# Fitting a minibinder to an acidic face of a DjlA-like protein

How do you grip a surface where carboxylates sit right beside greasy side chains? Charged groups are costly to pull out of water, while hydrophobic ones gain from being covered. This site posed both problems, with acid-rich helices next to a largely nonpolar N-terminal stretch.

The target was a co-chaperone DjlA N-terminal domain-containing protein from unclassified Bacteroidota, possibly one domain of the full protein: MNLIKLTSTHYFGFLYLAFAHLTDGIYTREEQLTIWKLIKNWTGSEITKGEFAHVMDEVMEWYKHTMDQEDFEEEVFDIARRINEYVWFDKEKRIESLKNLKTIALADNRYIKNEKIWIKKIAQIWEIDLRALKNILTE

The starting binder was a helical minibinder of 76 residues: LFRRLVGMFRRAARQGRPHAILFVKRLRDRAAELEAEGPRSPEAGRTARELRRAIDYFRKLLSPGSLRAFLRQPPQ

The two are predicted to dock like this:
Amino acid sequence: MNLIKLTSTHYFGFLYLAFAHLTDGIYTREEQLTIWKLIKNWTGSEITKGEFAHVMDEVMEWYKHTMDQEDFEEEVFDIARRINEYVWFDKEKRIESLKNLKTIALADNRYIKNEKIWIKKIAQIWEIDLRALKNILTE
Amino acid sequence: LFRRLVGMFRRAARQGRPHAILFVKRLRDRAAELEAEGPRSPEAGRTARELRRAIDYFRKLLSPGSLRAFLRQPPQ
Repeated sequence: MNLIKLTSTHYFGFLYLAFAHLTDGIYTREEQLTIWKLIKNWTGSEITKGEFAHVMDEVMEWYKHTMDQEDFEEEVFDIARRINEYVWFDKEKRIESLKNLKTIALADNRYIKNEKIWIKKIAQIWEIDLRALKNILTE
Repeated sequence: LFRRLVGMFRRAARQGRPHAILFVKRLRDRAAELEAEGPRSPEAGRTARELRRAIDYFRKLLSPGSLRAFLRQPPQ
């Protein structure tokens, strides 16, 4: 059995799922395609739909074992920190990703739990300035 | 086989809890493949049963507290 690797697709997949309000740990084909589009547009790699589906199957397993743990919030922030270590994750991508998180969280027209607070904390982790953050939150 | 799987699980768990979770998932997938072959292959059936016992043991270690405790113990 080969070494297990977590890629940027794993980290972004988990992060987007954390904001997706999943019931019973199930996401729809529409949600899968939405996340695929968001990830493919700026990872710089030519990941196939099959490779993406495999990664997201792994991400869902990871999510299911994490979503009800007391350290779930801490895991979300740790993932944001790991994403910030990628050299290609520049200011423009950070802002776009935060907008994507907000869009996913509000897909059913409301925040659940403390997702707005999470967005603010992730903005701090990604060093997004206050003006950009206010713009994101008022959209 | 079990001792080897424990060593592999420990290596994955040292990378992080997500890696441990995914190691167990890969074992489940492999066990399911072998179970599908079991009617034709007694060896596949035996191996699948061994994997299922290991999976049951590792599943109990996947909580953050249990995993930390497991990693504090020296390897056997």

Every structure and binding outcome here was computed, not measured. Each design made one or more swaps in the best binder so far, called the working design.

## 1. I21T

The binder's Ile21, on helix 2, rested against the target's Glu61, Trp62 and His65. Set against the working design, I21T was far inferior in predicted binding. The modelled binder found no reliable position, perhaps because threonine is too small and polar to cover those aromatic rings.

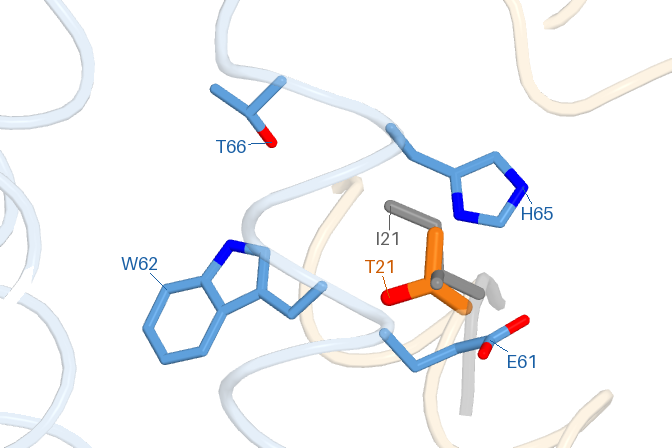
I21T, with the old side chain gray, the new one orange, and target Glu61, Trp62, His65 and Thr66 blue. Each close-up shows one of several predicted models, with close polar atoms joined by dashes; the text goes by what most predictions agree on, which may be fewer bonds.

## 2. I21V

Valine trimmed one carbon from the same isoleucine. Predicted affinity went sharply down. Val21 still met the target's Glu61 and His65 but missed Trp62, suggesting that reach mattered as well as hydrophobicity.

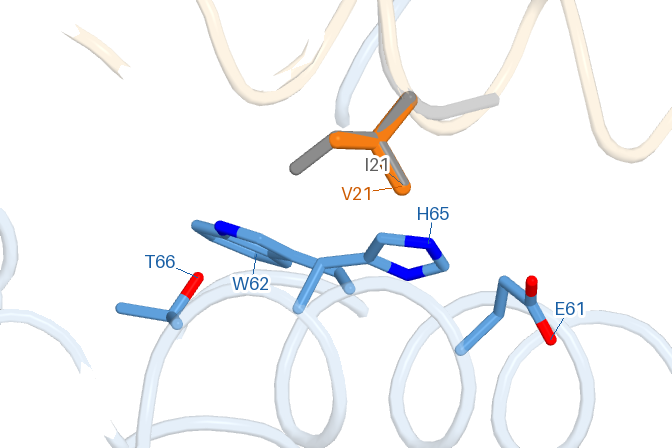
I21V beside target Glu61, Trp62 and His65.

## 3. I21F+P64N

This design enlarged Ile21 and replaced helix 4's Pro64, which touched the target's Gln69. Computed affinity stood far below the working design's, and no dependable pose emerged. Phenylalanine may have been too bulky, though losing proline's rigidity could also have contributed.

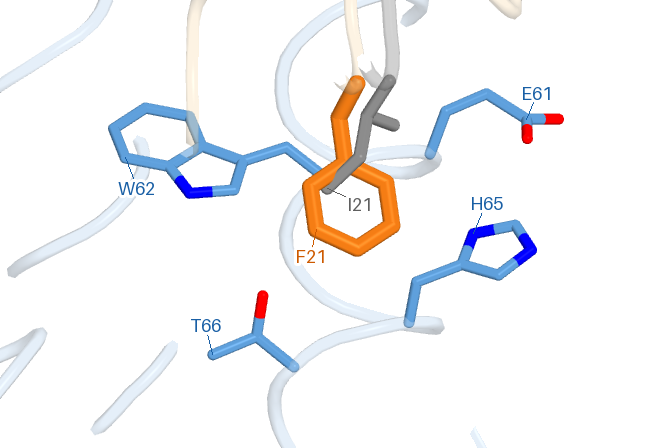
I21F with target Glu61, Trp62 and His65.

## 4. L27R

Leu27, on helix 2, leaned on the target's Met1. In the prediction, L27R seemed binding-neutral. Arg27 found no lasting partner, while the binder's Gln15 picked up the target's Leu3. The leucine contact looked dispensable, but the swap was not kept.

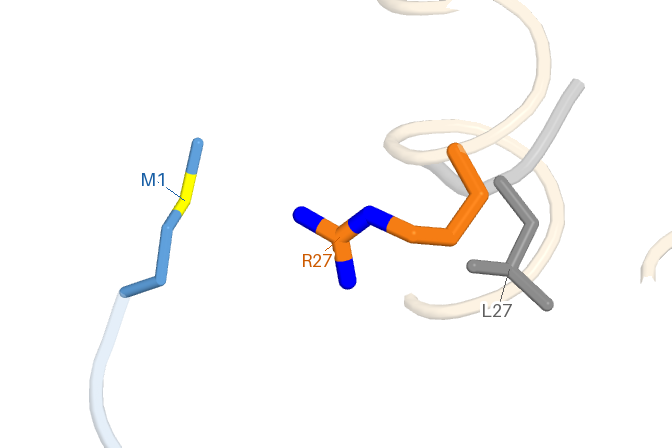
L27R near target Met1.

## 5. H19F+K25R

On helix 2, His19 lay against the target's Ile4 and Leu6, while Lys25 ran along its Asp57, Glu58 and Glu61, forming a salt bridge with Asp57. With both swaps in, predicted affinity fell steeply and the binder's placement became uncertain. Arginine preserved the charge, so its broader tip or the loss of histidine's polar ring may have been responsible.

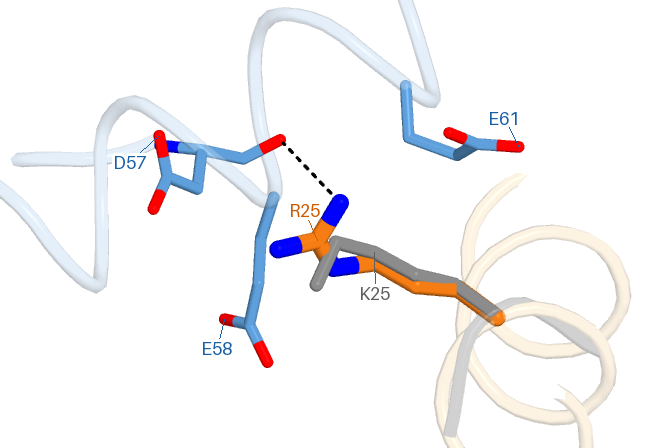
K25R beside target Asp57, Glu58 and Glu61.

## 6. K25P+L62Q

The salt-bridging Lys25 changed along with Leu62, a binder loop residue touching the target's His65. When these swaps were introduced, modelled binding declined severely, leaving no trustworthy pose. Proline removed the charge and probably distorted helix 2, though glutamine's share could not be separated out.

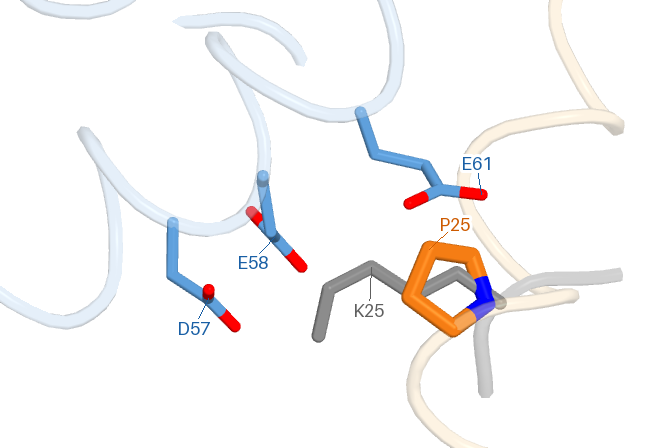
K25P, laid onto the earlier design's pose, with target Asp57, Glu58 and Glu61.

## 7. M8Q+R59D

Met8, on helix 1, touched the target's Met1, whereas Arg59, on helix 3, had no regular target partner. Compared with the working design, this variant's predicted binding was superior. Neither new residue held a steady contact, and the binder's Arg26 lost its salt bridge to the target's Glu58, so the contacts did not explain the gain. Both swaps were carried forward.

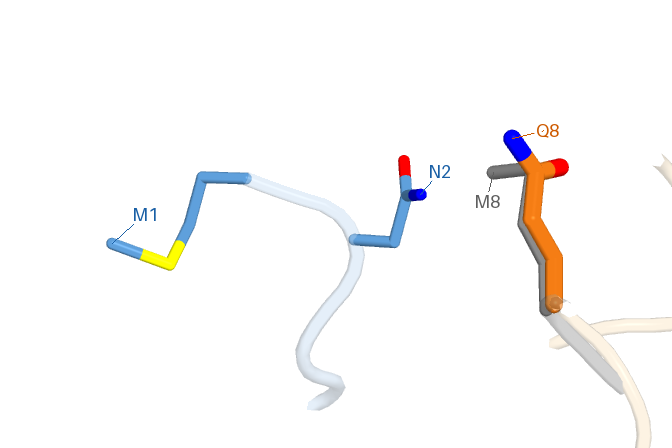
M8Q near target Met1 and Asn2.

## 8. R17Q+K25D

Arg17, on helix 2, hydrogen-bonded to the target's Thr66 and His65 backbone, while Lys25 paired with the target's Asp57. The affinity prediction came back far lower, with no convincing placement. Aspartate was probably repelled by the acidic patch, and neutralizing Arg17 may have added to the cost.

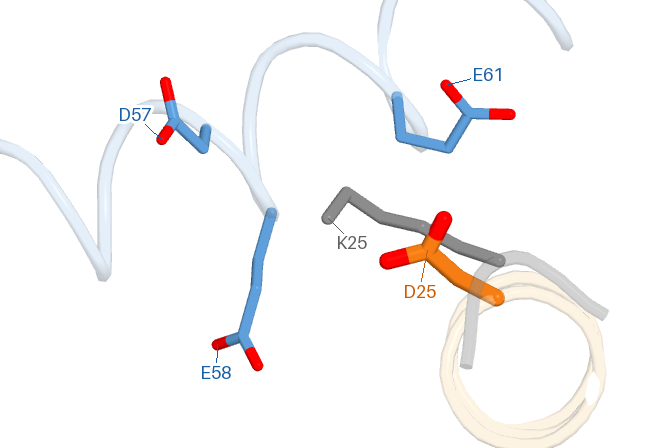
K25D with target Asp57, Glu58 and Glu61.

## 9. R17I+H19F

Nonpolar residues replaced the hydrogen-bonding Arg17 and also His19, neighbor to the target's Ile4 and Leu6. Expected affinity stood below the working design's. Phe19 kept both contacts, but Ile17 held none, and the binder's Gln15 lost its hydrogen bond to the target's Ile4 backbone. The missing polar contacts were a plausible cause.

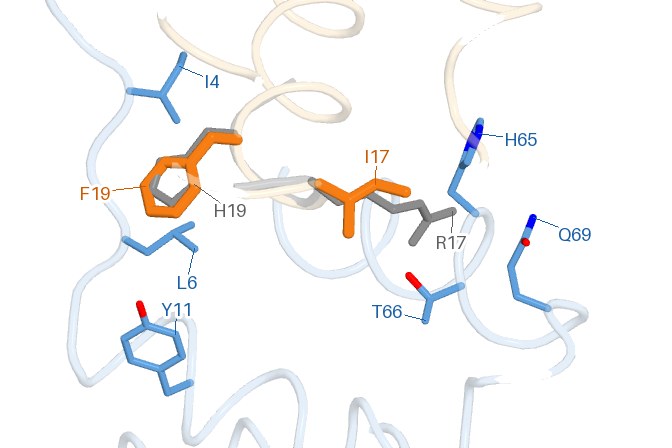
R17I+H19F with target Ile4, Leu6, His65 and Thr66.

## 10. Q15R+R26S

Gln15, on helix 1, touched the target's Leu3 and bonded to its Ile4 backbone. Helix 2's Arg26 also rested on that isoleucine. The pair seemed to hurt predicted binding. Arg15 kept only the Leu3 contact, and Ser26 merely grazed the target's Met1 and Ile4. The binder's His19 traded packing against Ile4 for a backbone hydrogen bond, so poorer coverage of this target residue may explain the loss.

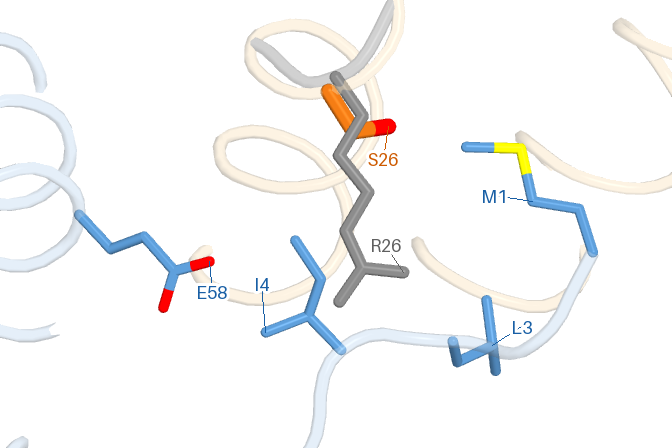
R26S near target Met1, Leu3, Ile4 and Glu58.

## 11. Q15R+R17I

Gln15 and Arg17 both bonded to the target's backbone, at Ile4 and His65 respectively. With both replaced, computed affinity fell a long way. Arg15 retained glutamine's contacts and the binder's Arg30 reached the target's Met1, but Ile17 again went unpartnered. That pointed toward the loss of Arg17 without isolating it.

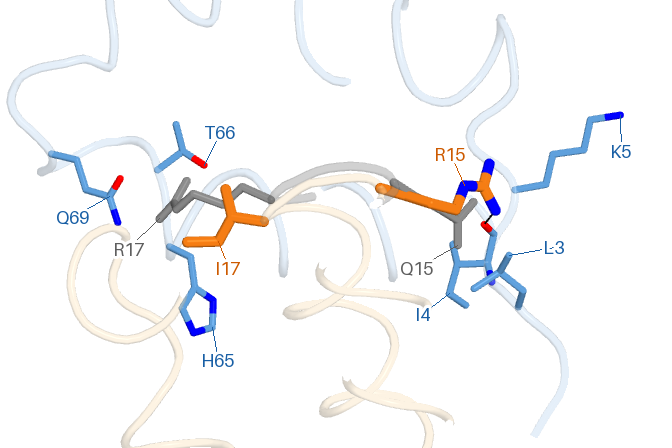
Q15R+R17I with target Leu3, Ile4, His65 and Thr66.

## 12. K25N+P64R

Lys25 lay across the target's acidic patch, and Pro64 against the target's Gln69. When these swaps entered the working design, predicted binding declined sharply.

Asn25 hydrogen-bonded to the target's Glu61, and Arg64 formed salt bridges with its Asp71, Glu75 and Asp78. The binder's Arg17 also bridged to Glu75, while its Gln15 and His19 lost their holds on the target's Ile4. The new ion pairs apparently could not compensate for what was displaced.

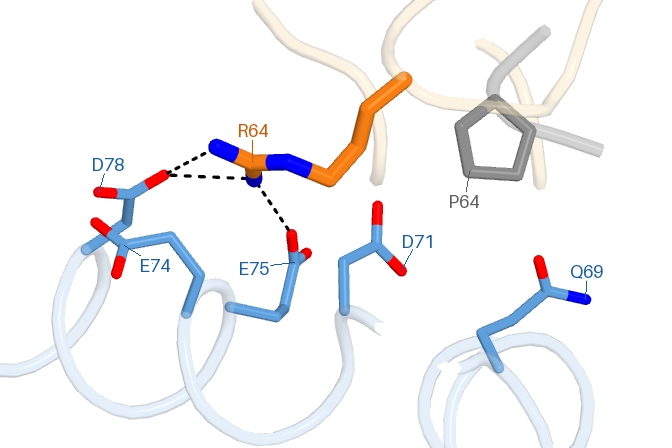
P64R with target Gln69, Asp71, Glu75 and Asp78.

## 13. R17Y

Here Arg17, partner to the target's His65 and Thr66, changed alone. Against the working design, modelled binding was inferior. Tyr17 preserved the His65 backbone bond but not the one to Thr66. Losing that bond, and a positive charge near an acidic surface, probably mattered.

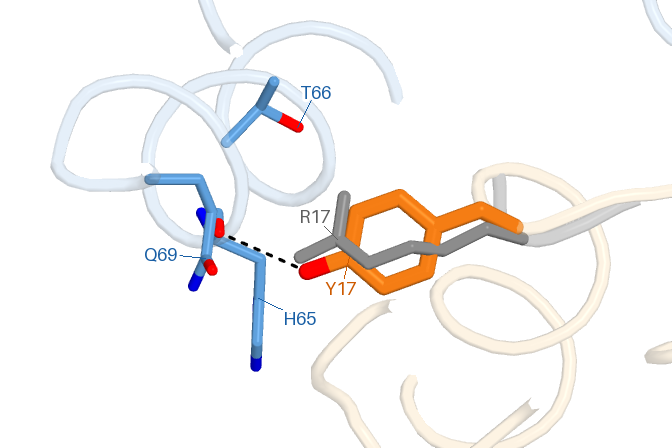
R17Y beside target His65, Thr66 and Gln69.

## 14. R17Y+K25M

The same tyrosine came with methionine in place of Lys25, the partner of the target's Asp57. Predicted affinity registered far down, a larger drop than with R17Y alone. Met25 still lay along the target's Asp57, Glu58 and Glu61 but could form no salt bridge. Lysine's charge therefore seemed important, even though the binder's Arg26 regained its bridge to Glu58.

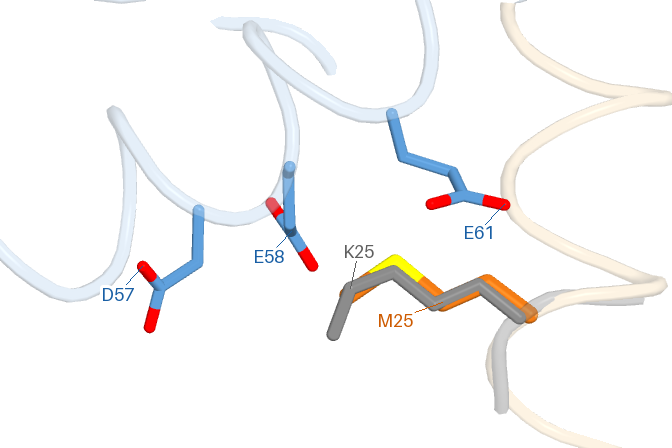
K25M with target Asp57, Glu58 and Glu61.

## 15. L62Y

The binder's loop residue Leu62 sat against the target's His65. After L62Y, predicted affinity stood above that of the working design, and the swap was kept.

Tyr62 maintained the contact, perhaps offering histidine a better, flatter surface. The binder's Arg17 also exchanged its hydrogen bonds for packing on the target's Gln69 and salt bridges with Asp71 and Glu75, which may have helped. Meanwhile, the binder's Pro64 left Gln69.

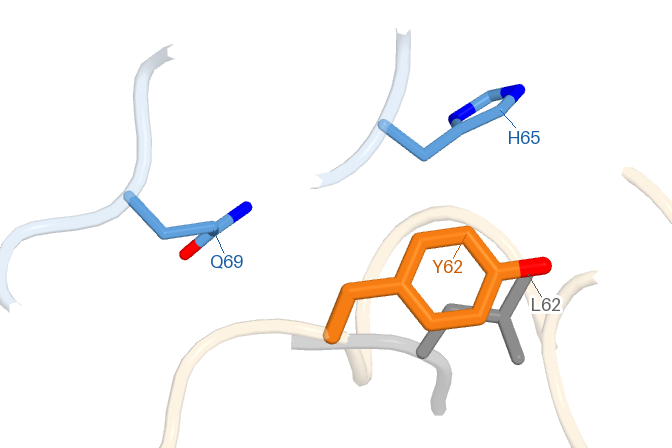
L62Y beside target His65 and Gln69.

## 16. Q15L+P18F

Gln15 now only brushed the target's Ile4, while helix 2's Pro18 nestled against the target's Leu6 and Trp62. These swaps seemed to hurt modelled binding badly. Leu15 met the target's Leu3 and Phe18 added its His10, but the binder's His19 lost Ile4, and Arg17 moved its packing from the target's Gln69 to Thr66. The large ring may have pushed helix 2 out of place.

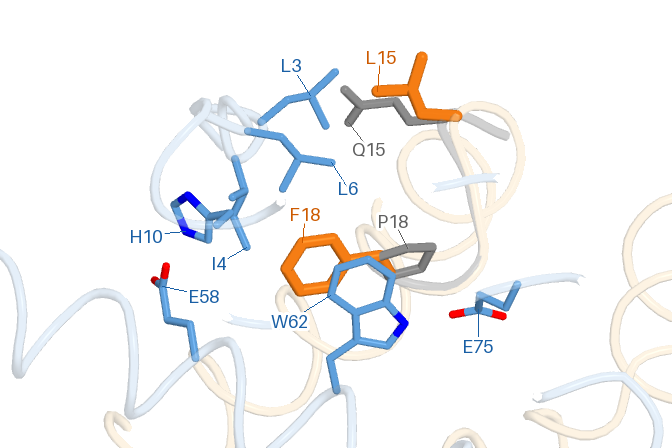
Q15L+P18F with target Leu3, Leu6, His10 and Trp62.

## 17. R11K

Arg11, on helix 1, had no persistent target contact. With lysine there, predicted affinity held about level. Lys11 was equally unengaged and carried the same charge, which likely explained the tie. The working design kept arginine.

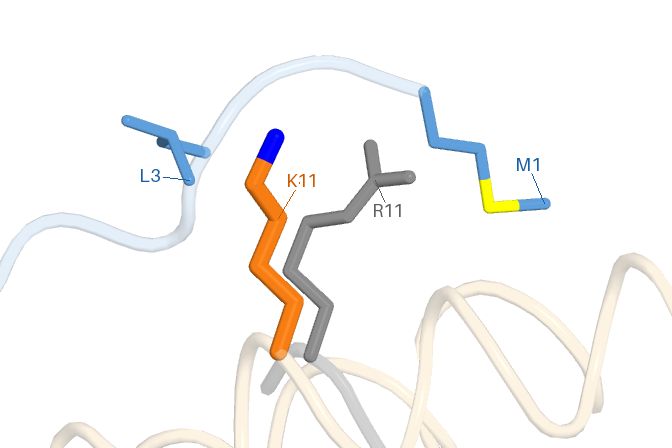
R11K with target Met1 and Leu3.

## 18. R26S+P64D

Arg26 covered the target's Ile4, and Pro64 now rested on the target's Glu70 and Asp71. When both were swapped, computed binding declined steeply. Neither replacement stayed in contact. Serine was probably too short, and aspartate may have been repelled by the nearby carboxylates.

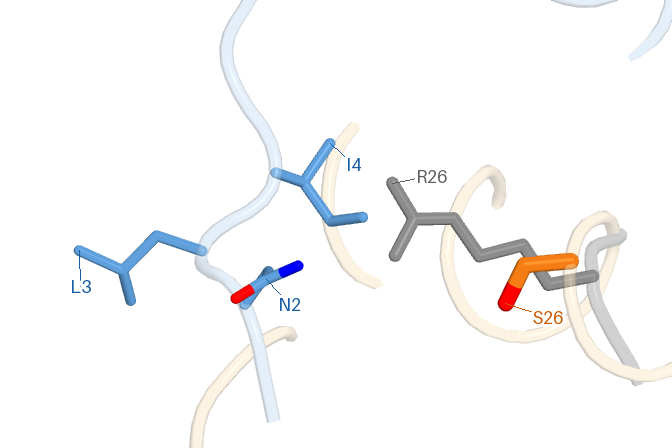
R26S with target Asn2, Leu3 and Ile4.

## 19. S63D

Ser63, in the binder's loop, skimmed the target's Gln69. Set against the working design, S63D was nearly indistinguishable in predicted binding. Asp63 made the same glancing contact, perhaps leaving its charge in water. The swap was not adopted.

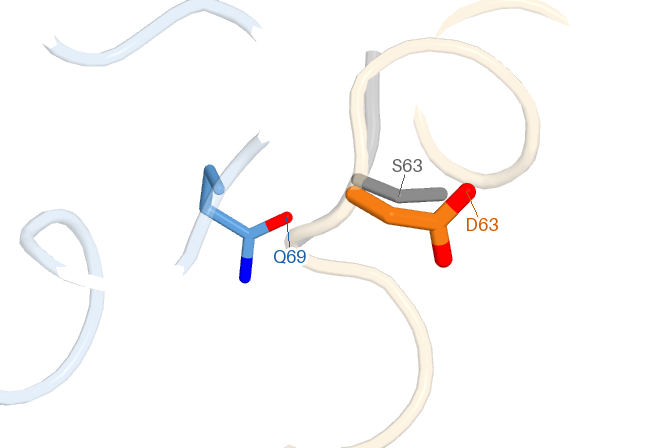
S63D near target Gln69.

## What this target wants

The best binder was design 15, carrying M8Q+R59D+L62Y: LFRRLVGQFRRAARQGRPHAILFVKRLRDRAAELEAEGPRSPEAGRTARELRRAIDYFDKLYSPGSLRAFLRQPPQ

It was predicted to bind far better than the starting binder, with a confidently modelled interface in which its Gln8 did touch the target's Met1.

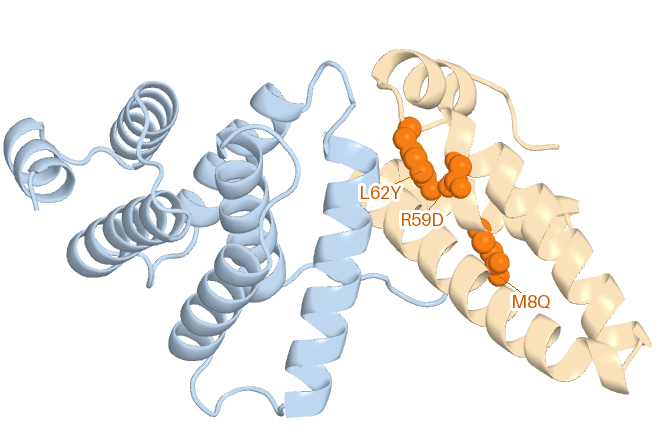
The final complex, with the target pale blue, the binder pale orange, and side chains that differ from the start as orange spheres.

The predictions favored an interface carried by the binder's helix 2. Position 21 needed isoleucine's size and hydrophobicity to reach the target's Trp62. Beside it, the binder's compact Pro18 met the target's Leu6 and Trp62, while its His19, Leu22 and Arg26 covered the target's Ile4.

Around that center, the models favored positive charge: binder Lys25 at target Asp57, and binder Arg17 at target Asp71 and Glu75. The binder's Arg28 also paired with the target's Glu61, though it was never varied. In the loop, tyrosine at binder position 62 suited the target's His65 better than leucine did.

The predictions argued against shrinking Ile21 or removing the charge from Arg17 or Lys25. Paired swaps also cautioned, less directly, against bulk at binder position 18, a short side chain at 26, and acids at 25 or 64. Extra salt bridges at the edge did not rescue predicted binding when central contacts were lost.